# Designing an antibody Fv against the acetolactate synthase 2 small subunit

The surface this Fv covers on the acetolactate synthase 2 small subunit is mostly beta strand, with adjoining loops and a stretch of helix. It mixes hydrophobic, polar and charged side chains with exposed backbone. Every structure and outcome here is computed, and none is measured.

Target (possibly one domain of the protein): MKTKQYNFMIKAYYRLGVLERMLRVIRHRGGYIHQMQMAESGAETLELSLTLSTERPPELLQAQLNKLVDVITTEIAPK

Starting design: VH: EVQLVESGPGLVKPSETLSLTCTVSRFSIKYQAMTWIRQPPGKGLEWIGGINSGGNIYYSSWAKSRVTISVDTSKNQFSLKLSSVTAADTAVYYCARINPFPTLNSDPFDLWGQGTLVTVSS VL: DIQMTQSPSSLSASVGDRVTITCQSIKSSERVFLGWYQQKPGKAPKLLIYEATNLQSGVPSRFSGSGSGTDFTLTISSLQPEDFATYYCAGIIYKRLLLTFGQGTKVEIK

The two are predicted to dock like this:
Amino acid sequence: MKTKQYNFMIKAYYRLGVLERMLRVIRHRGGYIHQMQMAESGAETLELSLTLSTERPPELLQAQLNKLVDVITTEIAPK
Amino acid sequence: EVQLVESGPGLVKPSETLSLTCTVSRFSIKYQAMTWIRQPPGKGLEWIGGINSGGNIYYSSWAKSRVTISVDTSKNQFSLKLSSVTAADTAVYYCARINPFPTLNSDPFDLWGQGTLVTVSS
Amino acid sequence: DIQMTQSPSSLSASVGDRVTITCQSIKSSERVFLGWYQQKPGKAPKLLIYEATNLQSGVPSRFSGSGSGTDFTLTISSLQPEDFATYYCAGIIYKRLLLTFGQGTKVEIK
Repeated sequence: MKTKQYNFMIKAYYRLGVLERMLRVIRHRGGYIHQMQMAESGAETLELSLTLSTERPPELLQAQLNKLVDVITTEIAPK
Repeated sequence: EVQLVESGPGLVKPSETLSLTCTVSRFSIKYQAMTWIRQPPGKGLEWIGGINSGGNIYYSSWAKSRVTISVDTSKNQFSLKLSSVTAADTAVYYCARINPFPTLNSDPFDLWGQGTLVTVSS
Repeated sequence: DIQMTQSPSSLSASVGDRVTITCQSIKSSERVFLGWYQQKPGKAPKLLIYEATNLQSGVPSRFSGSGSGTDFTLTISSLQPEDFATYYCAGIIYKRLLLTFGQGTKVEIK
């Protein structure tokens, strides 16, 4: 029961391994993914939508994702 | 539909502080990229500053010394204060929301208010 | 800060003409995403093209955007009477929400 879910949206450069690196950060930082959708954009970028739960403040996960060199921006909202 | 409405005094005296509020309906401004833009009469659009989705505030180089941007999430209001105004600050002021995720997110890429004219005059 | 140089400053054209407007982005170490806006007198700007090439929903297909890197073009394939307006390019860096507009191009219908 953990309880509050968040919608994360991540925009990133579409480079080899970027999706794996983002998912590893989420798992390592205590995020539990319930739903995920990815789309390539025409600007050599990708958009990633995640519904996830975490017992930590979601802003901490956002900050860690934003440190990844290929991540352009991350938005969050409560579900 | 989602609506952004700028409000504030239409007339401000030189050297005083211009204060504007963008009142937002239908979505929470918490975690949203919001920005202020102005347009002097007969001239082009000029970015002032804004807040990104992470809550960090940024200003254009000219605005940094005179502008304070703030958010009141309880009132869903996005605000601008511009100090020490001169006639050059006469403009229509717009607030806007930017959506960086136009592929997966069905919201419009941007939403603009109607704008409010502020005149700086004695 | 981003600098955006837009050309021409104004033009006159007839209904049915092909119109092109150019925009050049300079002095950025971060990825700049380019948009094109239309503005009619007394109205807020209306987005036509986002991220250089993507047509905004509800915008007629006669509008198109092209270019990458530092050089971008807005094209109106067949100018219509309602296209009288001023057009702006806009560069955005999402991470810092840095936004810069070109000087604008006034399009007059003969």

Numbering is sequential along each chain, with no antibody scheme. Binder residues carry VH or VL, and unprefixed residues are the target's. Each trial is built on and compared with the parent, the best design so far.

## CDR-H3 on the strands

Trial 1 combines VH T103->F with VH L104->R and is predicted to bind far worse. In the parent, VH T103 hydrogen bonds to E47 through side chain and backbone, while VH L104 lies against Q37, M38, A39, E47, L48 and S49. The variant has no reliable docked structure. Phenylalanine cannot make the hydroxyl's bond, and arginine puts charge where leucine packs, so either could be responsible.

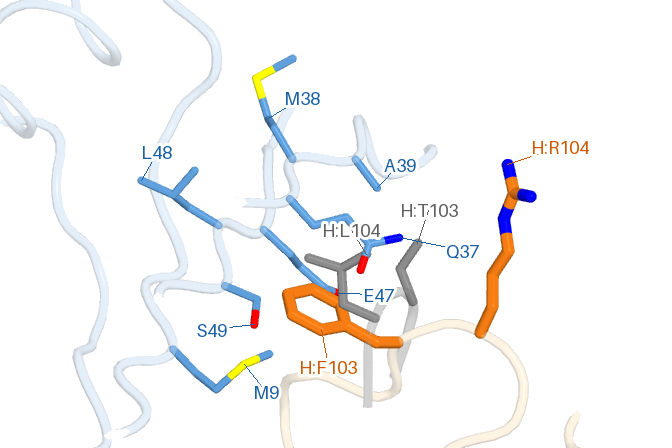
VH T103->F and VH L104->R overlaid on the parent's pose near Q37, A39 and E47, with old side chains gray, new ones orange and target residues blue. Only one of the repeated predictions is pictured each time, with dashes for its possible hydrogen bonds; a bond that most other predictions lack is treated as absent in the text.

Trial 2 makes VH F101->I and VL Y94->V, which the calculation strongly disfavors. The VH F101 ring spans M9, I10, K11, E47, T73 and E75, and VL Y94 covers K11, I72 and T73. The variant cannot be placed with confidence, but smaller, branched side chains probably cover these strands less well than flat rings.

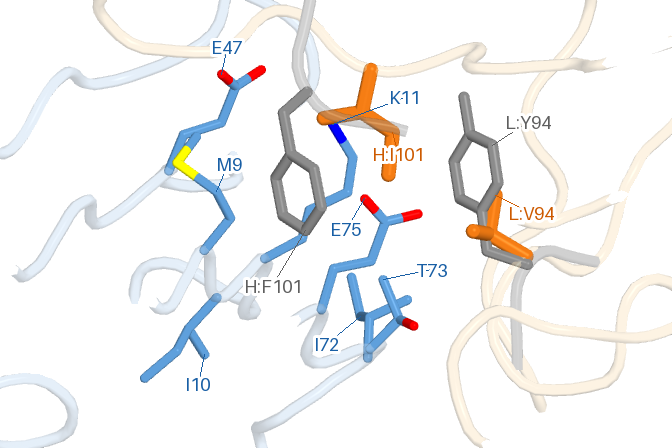
VH F101->I and VL Y94->V on the parent's pose, beside M9, K11, I72 and T73.

In trial 3, VH F101->P alone is predicted to bind far worse. No dependable binding mode emerges. Proline removes the ring lying over M9, I10 and K11 and also restricts the backbone, so the cost may involve both packing and loop shape.

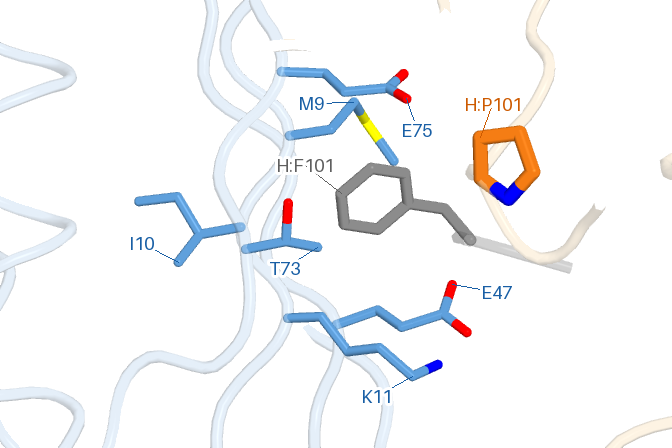
VH F101->P superimposed on the parent's pose near M9, I10 and K11.

Trial 4 brings together VH I98->K, VH P100->N and VL E51->Y, and is heavily disfavored by the calculation. VH I98 only grazes E75, but the other two hold K11: VH P100 by a backbone hydrogen bond and VL E51 by a salt bridge. The new contacts are uncertain. Losing the lysine's countercharge and loosening the loop are both plausible causes.

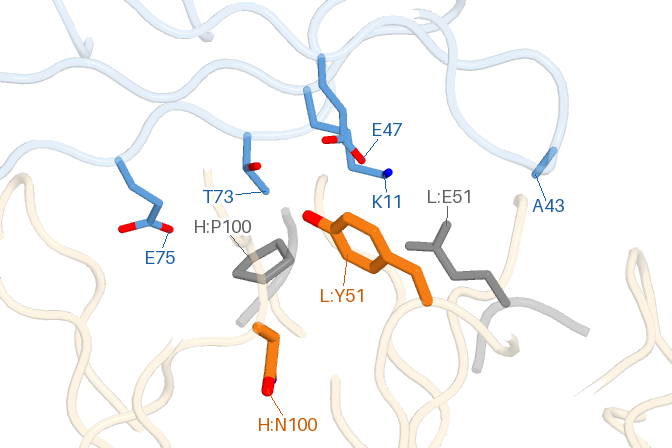
VL E51->Y and VH P100->N with K11, E47, T73 and E75.

## CDR-H2 at the helix, and the patch around E47

Trial 5 pairs VH G54->L with VH T103->K and is predicted to bind better. Glycine scarcely reaches Q62, whereas VH L54 rests against both Q62 and N66 on the helix. VH K103 gives up threonine's side-chain bond to E47, keeps the backbone bond and adds packing against S41. Its charge may suit this acidic neighborhood, although no salt bridge appears. Either mutation could supply the gain, and both carry forward.

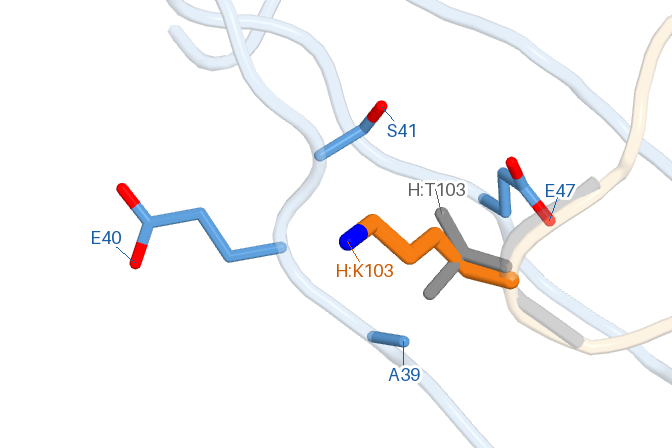
VH T103->K beside A39, E40, S41 and E47.

With VH S53->E and VH L104->H, trial 6 is predicted to bind far worse than this new parent. VH S53 hydrogen bonds to the T74 backbone and sits against E75, where glutamate would bring like charges together. Histidine puts a polar ring into the VH L104 site. Lacking a trustworthy pose, both explanations remain inferences.

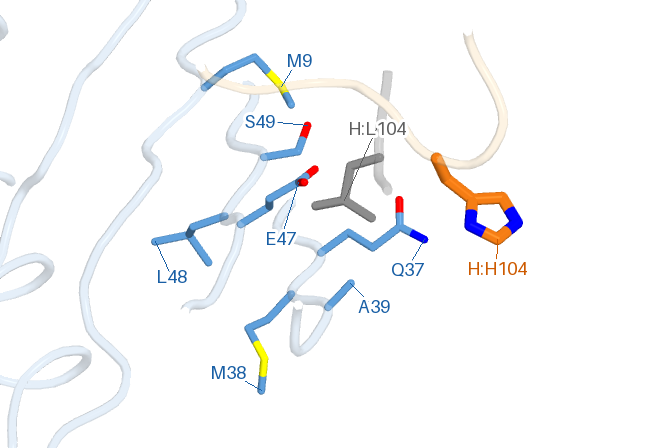
VH L104->H overlaid on the parent's pose among Q37, M38, A39 and S49.

Trial 7 tries VH K103->H and VL R31->I, and the calculation disfavors it. VH H103 keeps lysine's contacts with S41 and E47. VL I31 touches Y13 and A43 but loses arginine's hydrogen bond to the A43 backbone. VL E51 also ends up near the like-charged E47, suggesting that the two positive side chains help offset the local acidity.

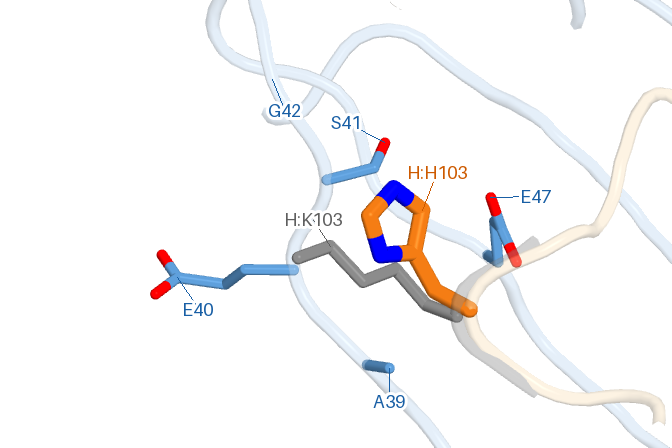
VH K103->H next to E40, S41 and E47.

Trial 8, carrying VH L54->Q, VH F101->P and VL Y94->R, is predicted to bind much worse. Its placement is unresolved. It replaces the leucine on the helix and both rings over K11 and T73. Since the proline is very costly alone in trial 3, little can be concluded about the other two mutations.

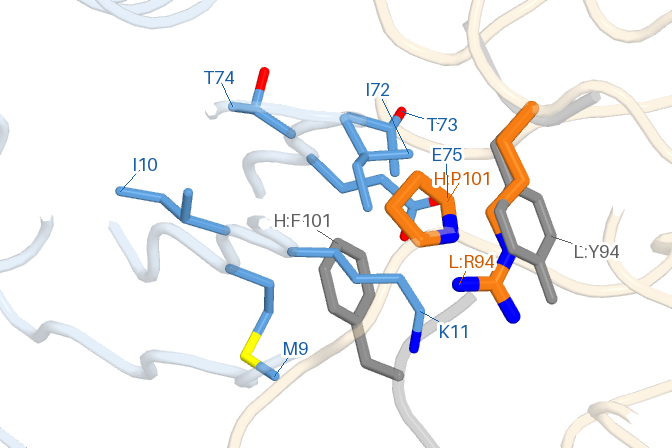
VH F101->P and VL Y94->R on the parent's pose, with K11, I72 and T73.

## CDR-H1 and the light chain's contact with K11

VH Y31->S and VL E51->R make up trial 9, which the calculation strongly disfavors. In the parent, VH Y31 hydrogen bonds to E59 and leans on I76, while VL E51 pairs with K11 and hydrogen bonds to S41. There is no reliable model of the new complex. Serine has less reach, and arginine would probably repel K11.

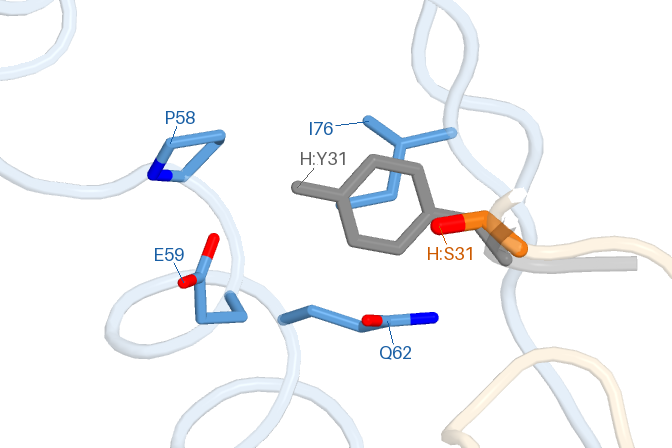
VH Y31->S superimposed on the parent's pose near P58, E59 and I76.

Trial 10 combines VH L54->A, VH L104->F and VL E51->R, and predicted binding is far worse. Again the pose is uncertain. Alanine would shorten the contact with Q62 and N66, phenylalanine may crowd the site around A39 and L48, and the charge reversal removes K11's partner. These effects cannot be separated.

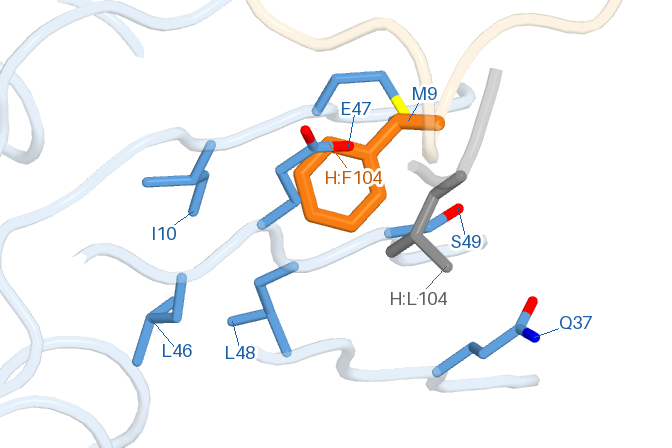
VH L104->F overlaid on the parent's pose beside Q37, E47, L48 and S49.

## The heavy-chain loops around E75

In trial 11, the single mutation VH F101->L is predicted to bind far worse. Leucine still meets M9, I10, K11, E47 and E75, but misses T73 and T74. Nearby, VH L104 loses M38 and VH N105 gains M9. Hydrophobicity alone appears insufficient, and the ring's breadth is probably what bridges the strands.

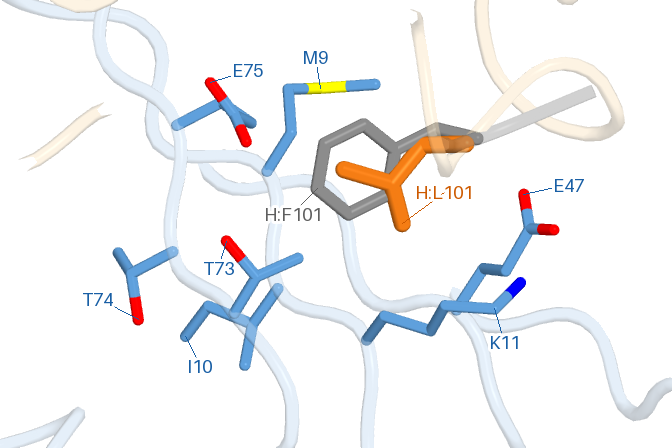
VH F101->L with M9, K11, T73, T74 and E75.

Trial 12 makes VH Q32->R, and the calculation favors it. Glutamine only brushes E75 and I76, while arginine forms a salt bridge with E75 and a hydrogen bond to the I76 backbone. VH K30 also gains a salt bridge with E59. A long, positive hydrogen-bond donor seems well matched to an acid beside exposed backbone. This variant becomes the parent.

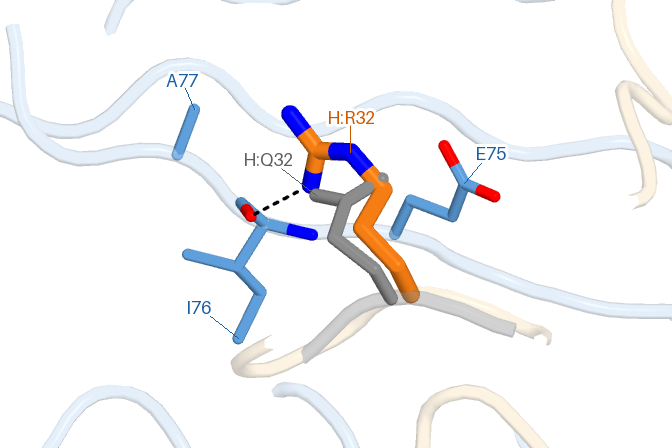
VH Q32->R beside E75, I76 and A77.

Trial 13 introduces VH Y31->F, VH R32->L and VH S53->V, and is predicted to bind far worse. VH F31 contacts P58 and I76 but cannot hydrogen bond to E59. VH L32 loses both the E75 salt bridge and the I76 bond, and VH V53 touches Q62 and T74 without serine's hydrogen bonds. Nonpolar contact apparently fails to replace this polar network.

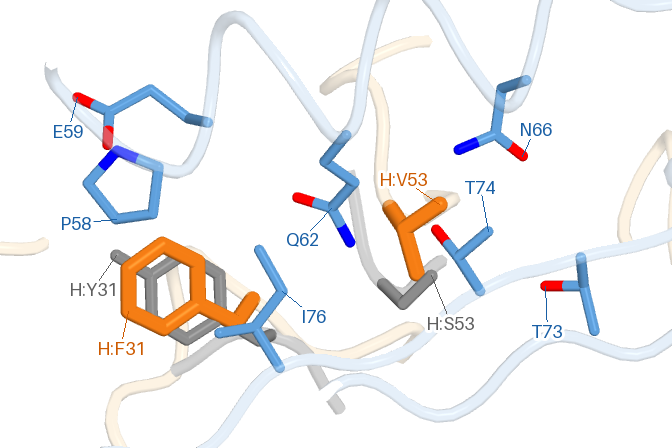
VH Y31->F and VH S53->V with P58, E59, Q62, T74 and I76.

For trial 14, VH P100->S and VH F101->I are strongly disfavored by the calculation. Serine keeps the backbone bond to K11 and adds hydrogen bonds to E75, but loses proline's packing. Isoleucine misses K11 and T74. The losses spread to the VH R32 bond with I76, the VH R97 salt bridge with E75 and VH K103's packing against E47, which suggests that the original pair helps position other residues.

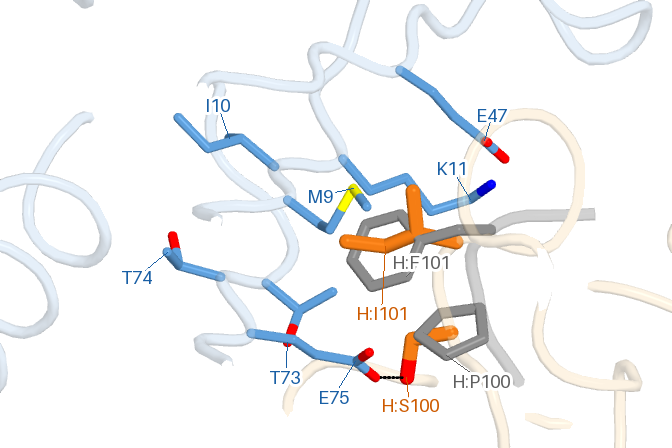
VH P100->S and VH F101->I near K11, T73, T74 and E75.

Trial 15 applies VH R32->Q, VH K103->T and VH F109->L, with worse predicted binding. VH Q32 retains the I76 backbone bond but has no salt bridge to E75. VH T103 regains its side-chain bond to E47 while giving up lysine's packing, and VH F101 loses T74. Neither residue at VH 109 contacts the target steadily. The two reversions are the likely cause, consistent with trials 5 and 12.

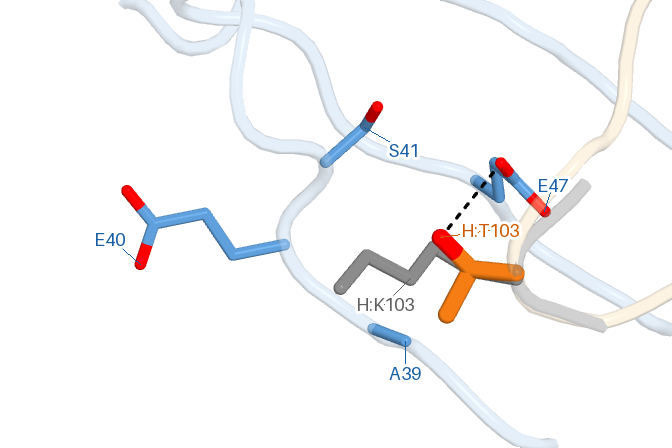
VH K103->T alongside A39, E40, S41 and E47.

VH F101->V, alone in trial 16, is predicted to bind far worse. Valine keeps only M9, K11 and E47. VH S53 gains a hydrogen bond to T73 and VH P100 packs against K11, but VL Y94 loses T73, and E59 loses its VH K30 salt bridge and VH Y31 packing. Shrinking this central residue seems to shift the wider interface.

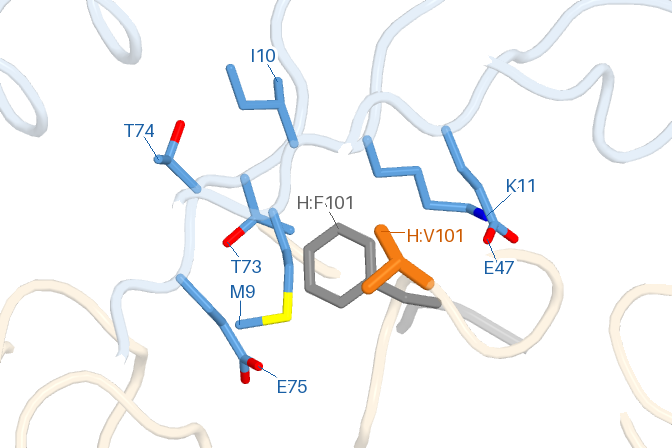
VH F101->V with M9, I10, K11, E47 and T73.

Trial 17 combines VH Y31->D, VH N105->S and VH F109->Q, and is favored by the calculation. The contacts do not explain why. VH D31 stays against I76 but trades the E59 hydrogen bond for a close like charge, and VH D107 now sits near the like-charged E75. VH S105 only skims M9 and E47, and VH Q109 makes no persistent contact. All three mutations carry forward, with none individually credited.

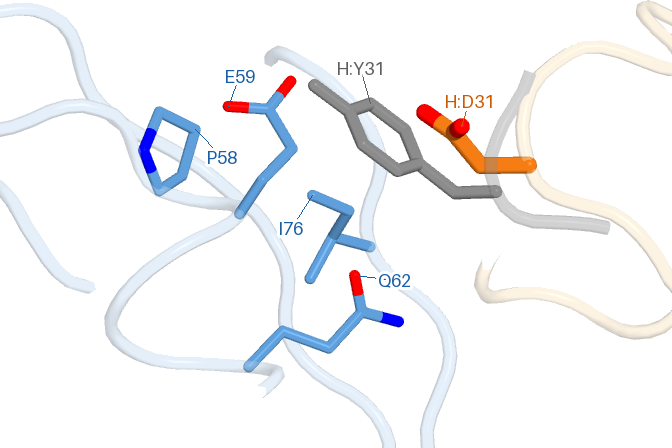
VH Y31->D near P58, E59, Q62 and I76.

## The whole interface

The best design comes from trial 17. It is predicted to bind far better than the start, with a confidently modelled interface. VL is unchanged, and VH carries Y31->D, Q32->R, G54->L, T103->K, N105->S and F109->Q.

Final design: VH: EVQLVESGPGLVKPSETLSLTCTVSRFSIKDRAMTWIRQPPGKGLEWIGGINSLGNIYYSSWAKSRVTISVDTSKNQFSLKLSSVTAADTAVYYCARINPFPKLSSDPQDLWGQGTLVTVSS VL: DIQMTQSPSSLSASVGDRVTITCQSIKSSERVFLGWYQQKPGKAPKLLIYEATNLQSGVPSRFSGSGSGTDFTLTISSLQPEDFATYYCAGIIYKRLLLTFGQGTKVEIK

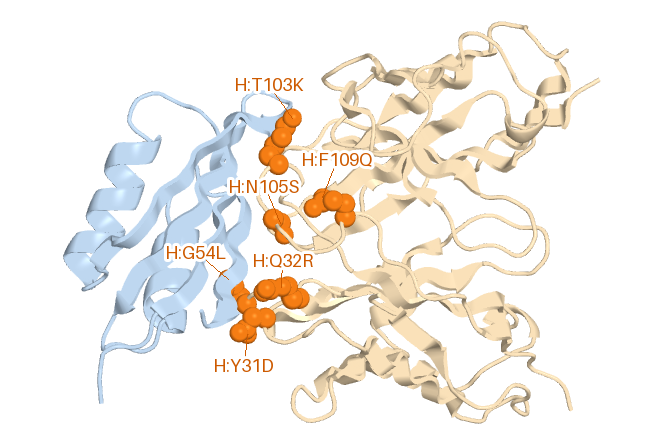
The final complex, with the target pale blue, the binder pale orange and side chains that differ from the start as orange spheres.

The predictions most clearly favor phenylalanine at VH 101, lying across the strands: leucine, valine and proline are each strongly disfavored on their own. They also favor arginine at VH 32, facing E75 and the I76 backbone. Leucine at VH 54 on the helix and lysine at VH 103 near S41 and E47 are favored as a pair.

On the less direct evidence of combined mutations, the predictions favor keeping a small hydroxyl at VH S53, a rigid VH P100, an aliphatic VH L104, a hydrogen-bond donor at VL R31, an aromatic VL Y94 and an acid at VL E51 opposite K11. They argue against shrinking the central ring, removing K11's countercharge, or replacing the polar contacts along T74 to I76 with hydrophobic ones.